# Minibinder design against an FAD-binding FR-type domain-containing protein

The target was an FAD-binding FR-type domain-containing protein, possibly a single domain of it.

Target sequence: MNIALPSYRHVDEMRPWSDREHRLECVAVTPEAPDVMTFTFRPDRPGHFFRYLPGQFVTLELPVGPEPVMRTYTLSSSPSRPYTVAVTVKAQRDSIGTRWMFDHLKPGMQLKAIGPLGDFSYARHPGAKYLFVSAGSGITPMVSMTRDLSDRQPDSDIAFLHCARSPDDIIFRWELEAKAREMPNFTLGFIIEQLSHGQLWSGLKGRIDKAKIALLASDFLERTVFCCGPGPFMATVRESLAGAGFDMANYHEEAFQPVAPPPPVVVADHGGEAQATRVVFATSGKDGLCEPGHTILQAARASGVRIGAACESGLCGTCKVMKLSGEVEMDHNGGILDDEIDEGYILACCTRPKGDVEIEA

The binder began as a 78-residue helical minibinder.

Starting sequence: MSELEELEEAAFEYLYRFLKAQAYLEEVYLEAKRDKDRGRPLTPKQRQEMRYYVDKMIANIINFLYYLRKAQEERAKQ

In silico complex, binder last:
């Protein structure tokens, strides 16, 4: 019987993986909570490590059926331990992606991955002190950064504030409490919205607000802030900090889930002018209408045309398609290069037609 | 600080972190041992806690040995 043992080499004795598209082999599946699992991967190229920054994400190609789906997950692991990378996934009701991962993804299986991408990292925005504020699955980039700082700079001054619906929903609670014991300048606070009948909680209750931020991190005005959670949560944190006179140049946020498509830019012009534009999908041979304020991706979906998408926020580049003709407005977040735009590419998820357009899809 | 001194300081820091992780592992182990002595099997959570510190020890010992070797190589140049 041959048992292949993991090779533990120092990172300076390994080669960085330089390609943006990777194949990753699942090596462990770890339950974190009843509806939460961590999937651990390694590069399929021996002697290589996956170079990334803490807080970055990857897009996984999930073979859920005849058509694969693309799903974006924060790397919850830390690059300070370069032998594997991990994503931590909470089951979403009616999500075919998370259902497939929970039911079928096992050690030995390989997935395609795109990345790493993202700028939500203390490595991009270094400060003397940090405030990590999160809700729900937004904890994962904070844990990645905390793991990295714990290994590289264990005296780091971190205020880690996390909001959860109930105490049972706190992902990584034991590890964070262990880090609070081990790291001399680590402050940990949990805020709980709801308790089950009879459940006890001696910590803070309610929704995050300026008073709770000040209570848990009284020097928050001096900190570099990272915020991740649902849109309303992030809006509340942003408004609380701005209202307290925080220098918002030191505030960084990232939506963890695809934002619901931005509401159509509704020009409050009820003068009865038709504003829908024609979108020709040249490869499929379909014509569609793009409602005012809708994106090319929304028009494609309404027309039965498949365009690959993952983040739907202009970050990952999965929705890149060629525009053959017409004028557009594109509001991307780094998922496309200037020379690609010059060649005629667009990101369908964040591009809106200014008139009739023709798309190679 | 000389390159040798930096390498030696790094090696000692990683050794210290390894020993600190070992002390935490001992605390978790002793609690699990008391439960086992009372007829309770090791729980999945206790396995996770011990694994956390074992992984931390492995990471730090790898770094310690690397920097120790680099310091020895640097000393041989002198």
């Amino acid at each position: 019987m041959n048992i292949a043992l993991p090779s533990y080499r120092h990172v300076d004795e390994m080669r960085p993986w330089s390609d943006r598209e990777h194949r990753l082999e699942c090596v462990a599946v770890t339950p974190e909570a009843p509806d939460v699992m961590t999937f651990t991967f390694r590069p399929d190229r021996p002697g290589h490590f996956f170079r990334y920054l803490p807080g970055q994400f990857v897009t996984l190609e999930l073979p859920v059926g005849p058509e694969p789906v693309m799903r974006t997950y924060t790397l919850s692991s830390s690059p300070s331990r370069p032998y594997t990378v991990a994503v931590t996934v909470k089951a979403q009701r009616d999500s075919i992606g998370t259902r497939w991962m929970f039911d079928h993804l096992k050690p030995g299986m390989q997935l395609k991955a795109i990345g790493p991408l993202g700028d939500f990292s203390y490595a991009r925005h270094p400060g003397a002190k940090y405030l990590f504020v999160s809700a729900g699955s937004g904890i994962t980039p904070m844990v990645s950064m905390t793991r990295d700082l714990s290994d590289r700079q264990p005296d780091s001054d971190i205020a880690f504030l996390h909001c959860a619906r109930s105490p049972d929903d706190i992902i990584f609670r034991w590890e964070l409490e262990a880090k609070a014991r081990e790291m001399p300048n680590f402050t940990l606070g949990f805020i709980i919205e709801q308790l089950s009948h009879g459940q006890l909680w001696s910590g803070l209750k309610g929704r995050i607000d300026k008073a709770k931020i000040a209570l848990l991190a009284s020097d928050f005005l001096e900190r570099t802030v990272f915020c991740c959670g649902p849109g309303p949560f992030m809006a509340t944190v942003r408004e609380s900090l701005a209202g307290a006179g925080f220098d918002m140049a030191n505030y960084h946020e990232e939506a963890f889930q695809p934002v619901a498509p931005p509401p159509p830019v509704v020009v409050a012009d009820h003068g009865g002018e038709a504003q829908a534009t024609r979108v020709v999908f040249a490869t499929s041979g379909k014509d569609g209408l793009c409602e005012p304020g809708h994106t090319i991706l929304q028009a494609a979906r309404a027309s039965g045309v498949r365009i690959g998408a993952a983040c739907e926020s202009g970050l990952c580049g999965t929705c890149k398609v060629m525009k053959l003709s017409g004028e557009v407005e594109m509001d991307h977040n780094g998922g496309i290069l200037d020379d690609e735009i010059d060649e005629g590419y667009i990101l369908a998820c964040c591009t809106r037609p200014k008139g009739d357009v023709e798309i190679e899809a | 600080m000389s390159e040798l001194e930096e390498l030696e300081e790094a090696a000692f820091e990683y050794l210290y972190r390894f020993l600190k992780a070992q002390a935490y592992l001992e605390e978790v182990y002793l609690e699990a041992k008391r439960d086992k002595d009372r007829g309770r099997p090791l729980t999945p959570k206790q396995r996770q806690e011990m694994r956390y510190y074992v992984d931390k020890m492995i990471a730090n010992i790898i770094n310690f040995l690397y920097y120790l070797r680099k310091a020895q190589e640097e000393r041989a140049k002198q």

The site on the target spanned an N-terminal stretch (Y8 to E13), a loop carrying S80, R81 and Y83, a patch around D151 and P154, and a helix bearing W174, R181 and E182. All structures and binding changes described here were predicted by computation, not observed in experiments.

Each candidate carried swaps in the binder and was compared with the baseline, the best design up to that point.

## The target's N-terminal stretch

Candidate 1 combined E6R, Y24R, D35T and I62E, and was expected to hurt binding severely. The model could not place it reliably, so its contacts were unknown. Binder I62 had rested against target Y8, H10 and Y83, and binder Y24 against target R181 and E182. Putting a carboxylate among aromatic rings plausibly cost a good deal, but no swap was isolated.

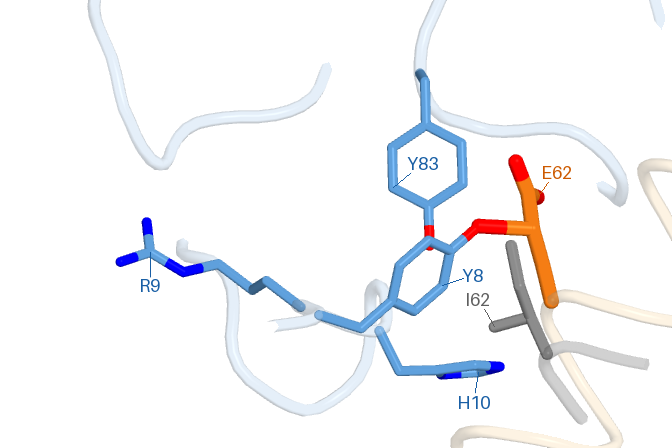
Binder swap I62E beside target Y8, R9, H10 and Y83, with the old side chain gray, the new one orange and target residues blue. Throughout, dashed lines are the polar contacts of just the one model drawn; only those that persist from model to model count as bonds in the text.

With E49I, I62H, N63Q and Y67T, candidate 2 was expected to make little difference, and the baseline stood. Binder H62 gave up target H10 and Y83 but stayed against Y8, adding a backbone hydrogen bond there. Binder Q63 lost the hydrogen bond to target H10, while binder I49 touched target W174 without the former hydrogen bond. These polar links appeared dispensable, or their loss was offset.

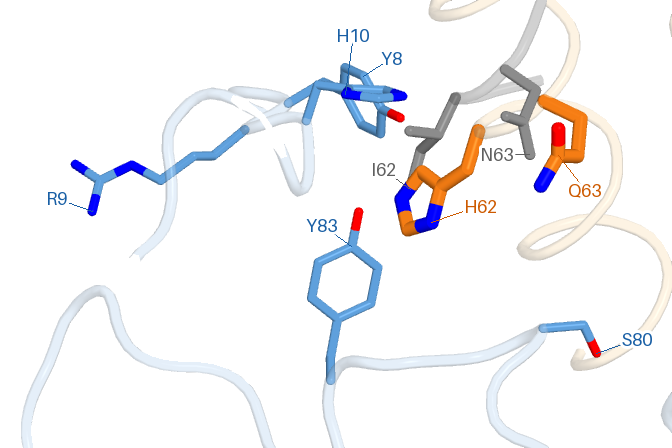
Binder swaps I62H and N63Q near target Y8, R9, H10, S80 and Y83.

## Around target R81, D151 and E182

Candidate 3, carrying R17L, Y53W, K56T and A59W, was expected to hurt. Binder T56 and W59 both engaged the target's R81 loop. However, target E182 lost its salt bridge to binder K56 and its hydrogen bonds to binder Y52 and Y53, and leucine could not replace binder R17's hydrogen bond to the target D151 backbone. The losses apparently outweighed the gains.

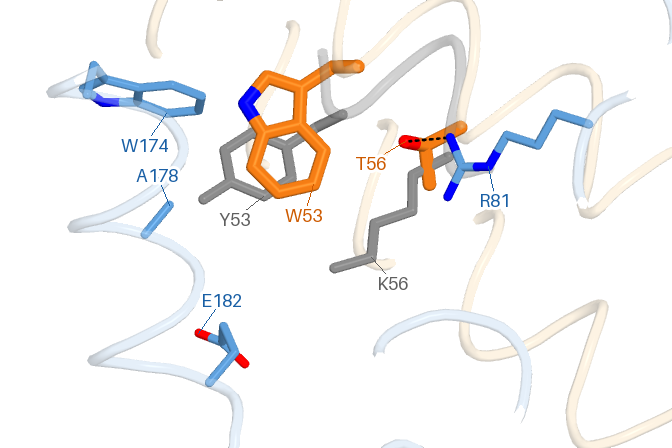
Binder swaps Y53W and K56T with target R81, W174, A178 and E182.

K20R, K45R, K56N and Y66F made up candidate 4, which was expected to help greatly and became the baseline. Binder position 56 traded its salt bridge with target E182 for a hydrogen bond to target R81, which also gained a backbone hydrogen bond with binder D55. Binder R45 settled against target W174, a pairing that suits arginine's flat guanidinium group. Binder R20 only grazed target E182, and F66 kept the tyrosine's neighbors without its hydrogen bond. Firmer holds on target R81 and W174 may have contributed, but the credit belonged to the set.

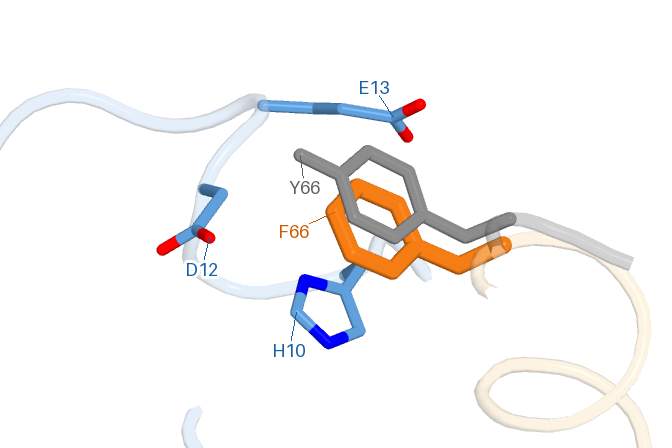
Binder swap Y66F with target H10, D12 and E13.

The lone swap in candidate 5, R17Y, was expected to hurt. The tyrosine leaned on target P154 but lost the hydrogen bond to the target D151 backbone. New contacts between binder R20 and target E182 did not compensate, suggesting that position 17 benefited from a long, flexible donor.

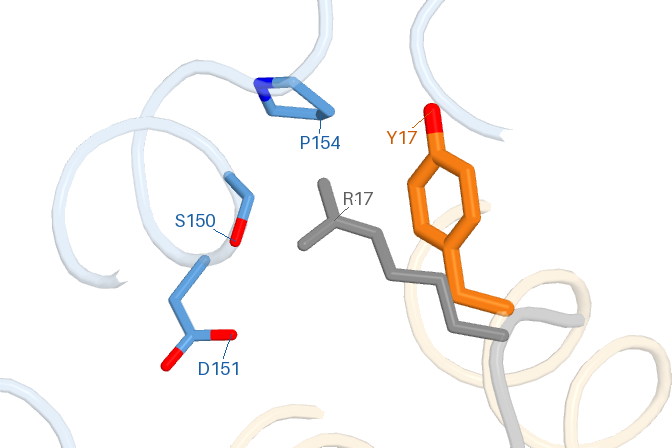
Binder swap R17Y near target S150, D151 and P154.

Candidate 6 paired R45E with A59H, was expected to leave binding about the same, and was not kept. Binder H59 reached target D151 as well as R81, whereas binder E45 let go of target W174. A gain and a loss may have cancelled, or neither mattered much.

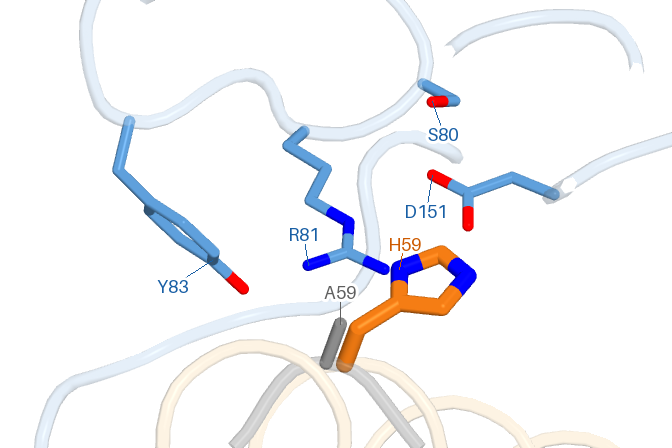
Binder swap A59H with target S80, R81, Y83 and D151.

N56W, in candidate 7, was expected to hurt. The indole lay against target E182, and target R81 lost its hydrogen bonds with binder positions 55 and 56. Although other contacts appeared, this single swap suggested that a small polar group directed at the loop served better than a bulky ring.

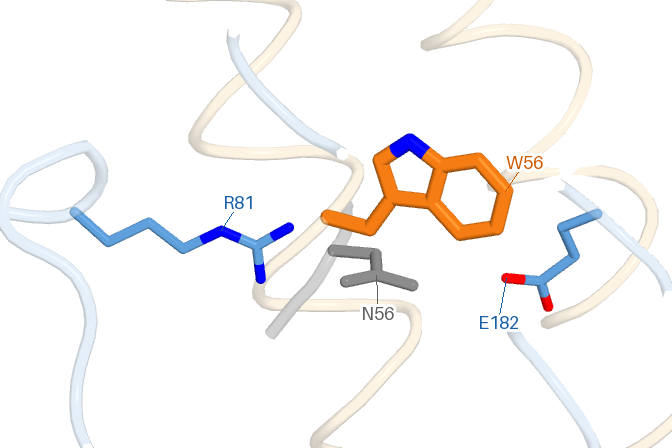
Binder swap N56W with target R81 and E182.

Candidate 8 introduced A59Y, which was expected to help and entered the baseline. Alanine had touched only target R81. Tyrosine spread across target S80, R81 and D151 and hydrogen-bonded to the D151 backbone, probably filling unused space while offering a polar tip. Tryptophan and histidine had also reached target D151, but their companion swaps may have masked any benefit.

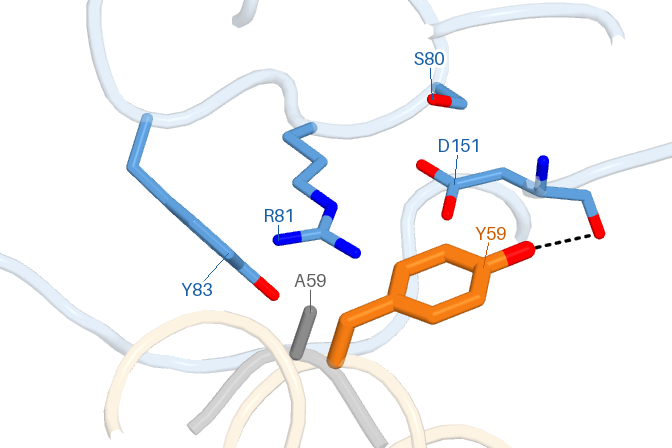
Binder swap A59Y with target S80, R81, Y83 and D151.

## The binder's second helix

In candidate 9, the reversion F66Y was expected neither to help nor to hurt, so phenylalanine stayed. Both rings sat against target H10, D12 and E13. The hydroxyl restored a hydrogen bond to target D12, but perhaps gained little over bonding to water. By inference, Y66F had not driven the improvement in candidate 4.

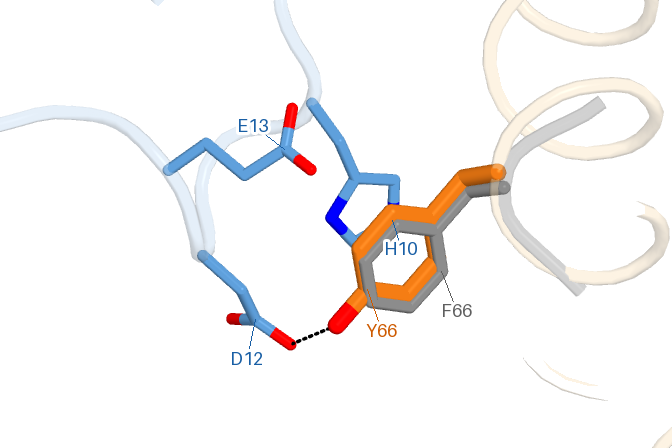
Binder swap F66Y beside target H10, D12 and E13.

Y53V and Y67E together, in candidate 10, were expected to hurt badly. Binder Y53 had lain against target W174 and hydrogen-bonded to target R181, and the short valine reached neither. Binder position 67 lost only a faint touch on target H10, while binder R17 lost its bond to target D151. Removing the ring at 53 seemed the likelier cause, though the swaps were not separated.

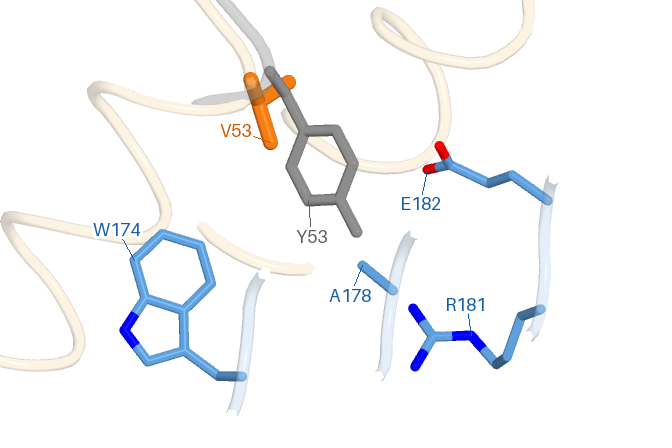
Binder swap Y53V with target W174, A178, R181 and E182.

Candidate 11 brought R20E, E49G, Y59I and I62T, a set expected to hurt. Binder I59 contacted target R81 and Y83 but no longer S80 or D151. Binder T62 left target Y8, H10 and Y83 for R9, and binder G49 scarcely met target W174. Smaller side chains probably covered the site less well, and glycine may also have loosened the helix.

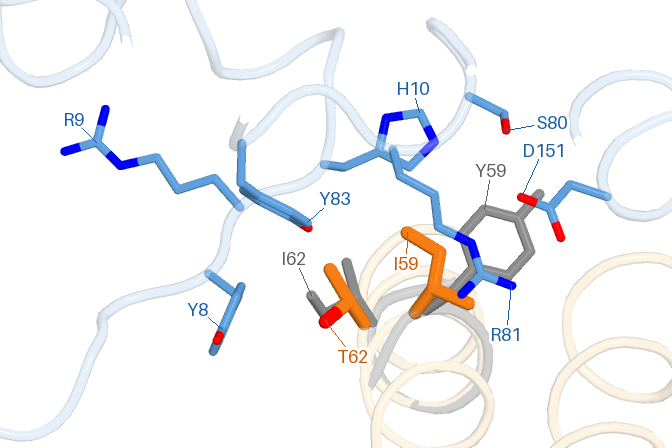
Binder swaps I62T and Y59I among target Y8, R9, H10, S80, R81, Y83 and D151.

For N60F, candidate 12, no appreciable change was expected, and the baseline was retained. Neither side chain made lasting contact with the target, so the added ring apparently had nothing to bury itself against.

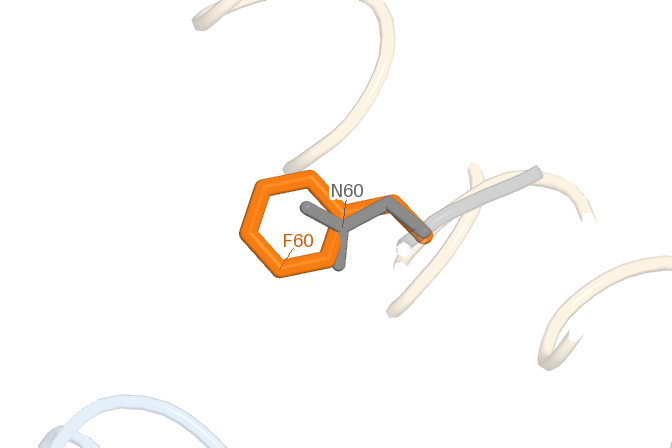
Binder swap N60F, with no target residue near enough to draw.

## Around target W174

Candidate 13 carried R20K, E49D, D55N and R69I and was expected to hurt severely. No dependable model of the complex emerged, so new contacts could not explain the result. In the baseline, binder E49 had hydrogen-bonded to target W174, binder D55 had a backbone hydrogen bond with target R81, and binder R69 had formed a salt bridge with target E13. Isoleucine could not maintain that bridge, which was one possible cause.

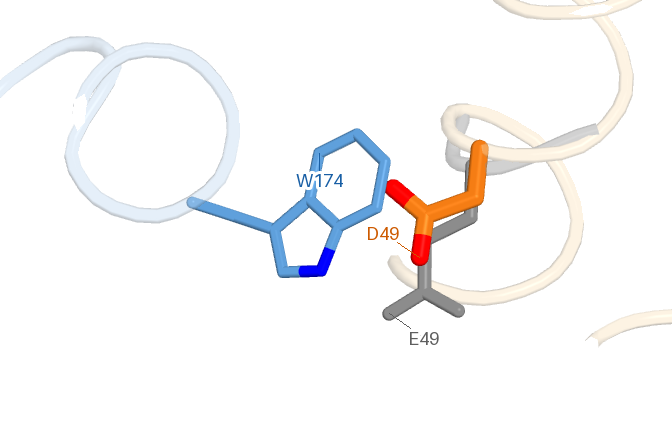
Binder swap E49D near target W174, with the variant laid onto the baseline's pose.

Q48V and V54T, in candidate 14, were expected to help, and both were adopted. Binder Q48 had only brushed target E32, whereas valine sat against target W174. Binder T54 gained a light touch on target M1 and I3. Binder E49 and Y52 left target W174, but binder Y24, E27 and Y52 gained contacts with target E182, R181 and K179, respectively. The binder may have settled better along the target helix, though neither swap was tested alone.

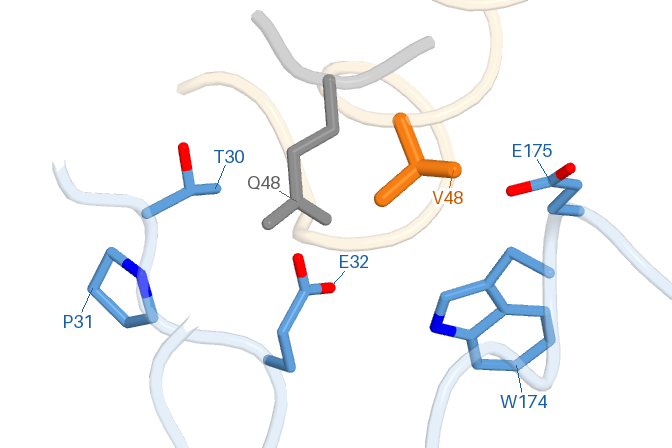
Binder swap Q48V with target T30, P31, E32, W174 and E175.

## The whole interface

Candidate 14 was the best design overall. Relative to the start, its swaps K20R, K45R, Q48V, V54T, K56N, A59Y and Y66F were together expected to help binding greatly, and its interface was modelled with confidence.

Final sequence: MSELEELEEAAFEYLYRFLRAQAYLEEVYLEAKRDKDRGRPLTPRQRVEMRYYTDNMIYNIINFLFYLRKAQEERAKQ

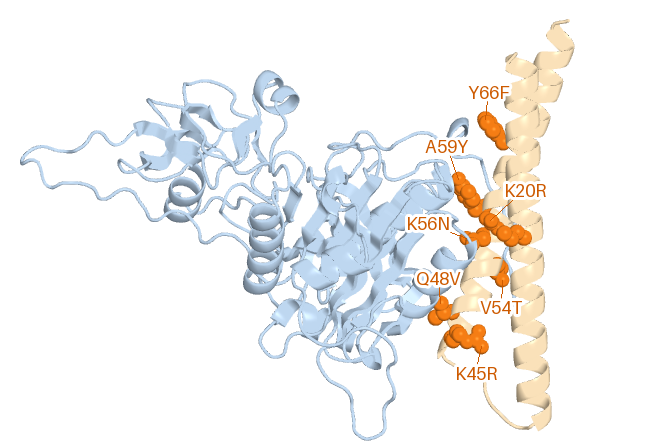
The final complex, with the target pale blue, the binder pale orange and side chains differing from the start as orange spheres.

Near target R81 and D151, the predictions favored a small polar asparagine at binder position 56, tyrosine at 59 and arginine at 17, each supported by a single swap. Binder Y59 kept its ring contacts with both target residues in the final model but not its hydrogen bond, so coverage may have mattered more.

Elsewhere the evidence came mostly from grouped swaps and modelled contacts. Along the target helix, the favored design placed binder R45 and V48 against target W174, binder Y24 and Y52 against target E182, and binder E27 opposite target R181. At the target's N-terminal stretch, it used hydrophobic I62, an aromatic ring at 66 whose hydroxyl was optional, and R69 paired with target E13. The predictions disfavored tryptophan at binder position 56 and tyrosine at 17 and, less certainly, shrinking Y53, putting a charge at 62 or removing the charge at 69.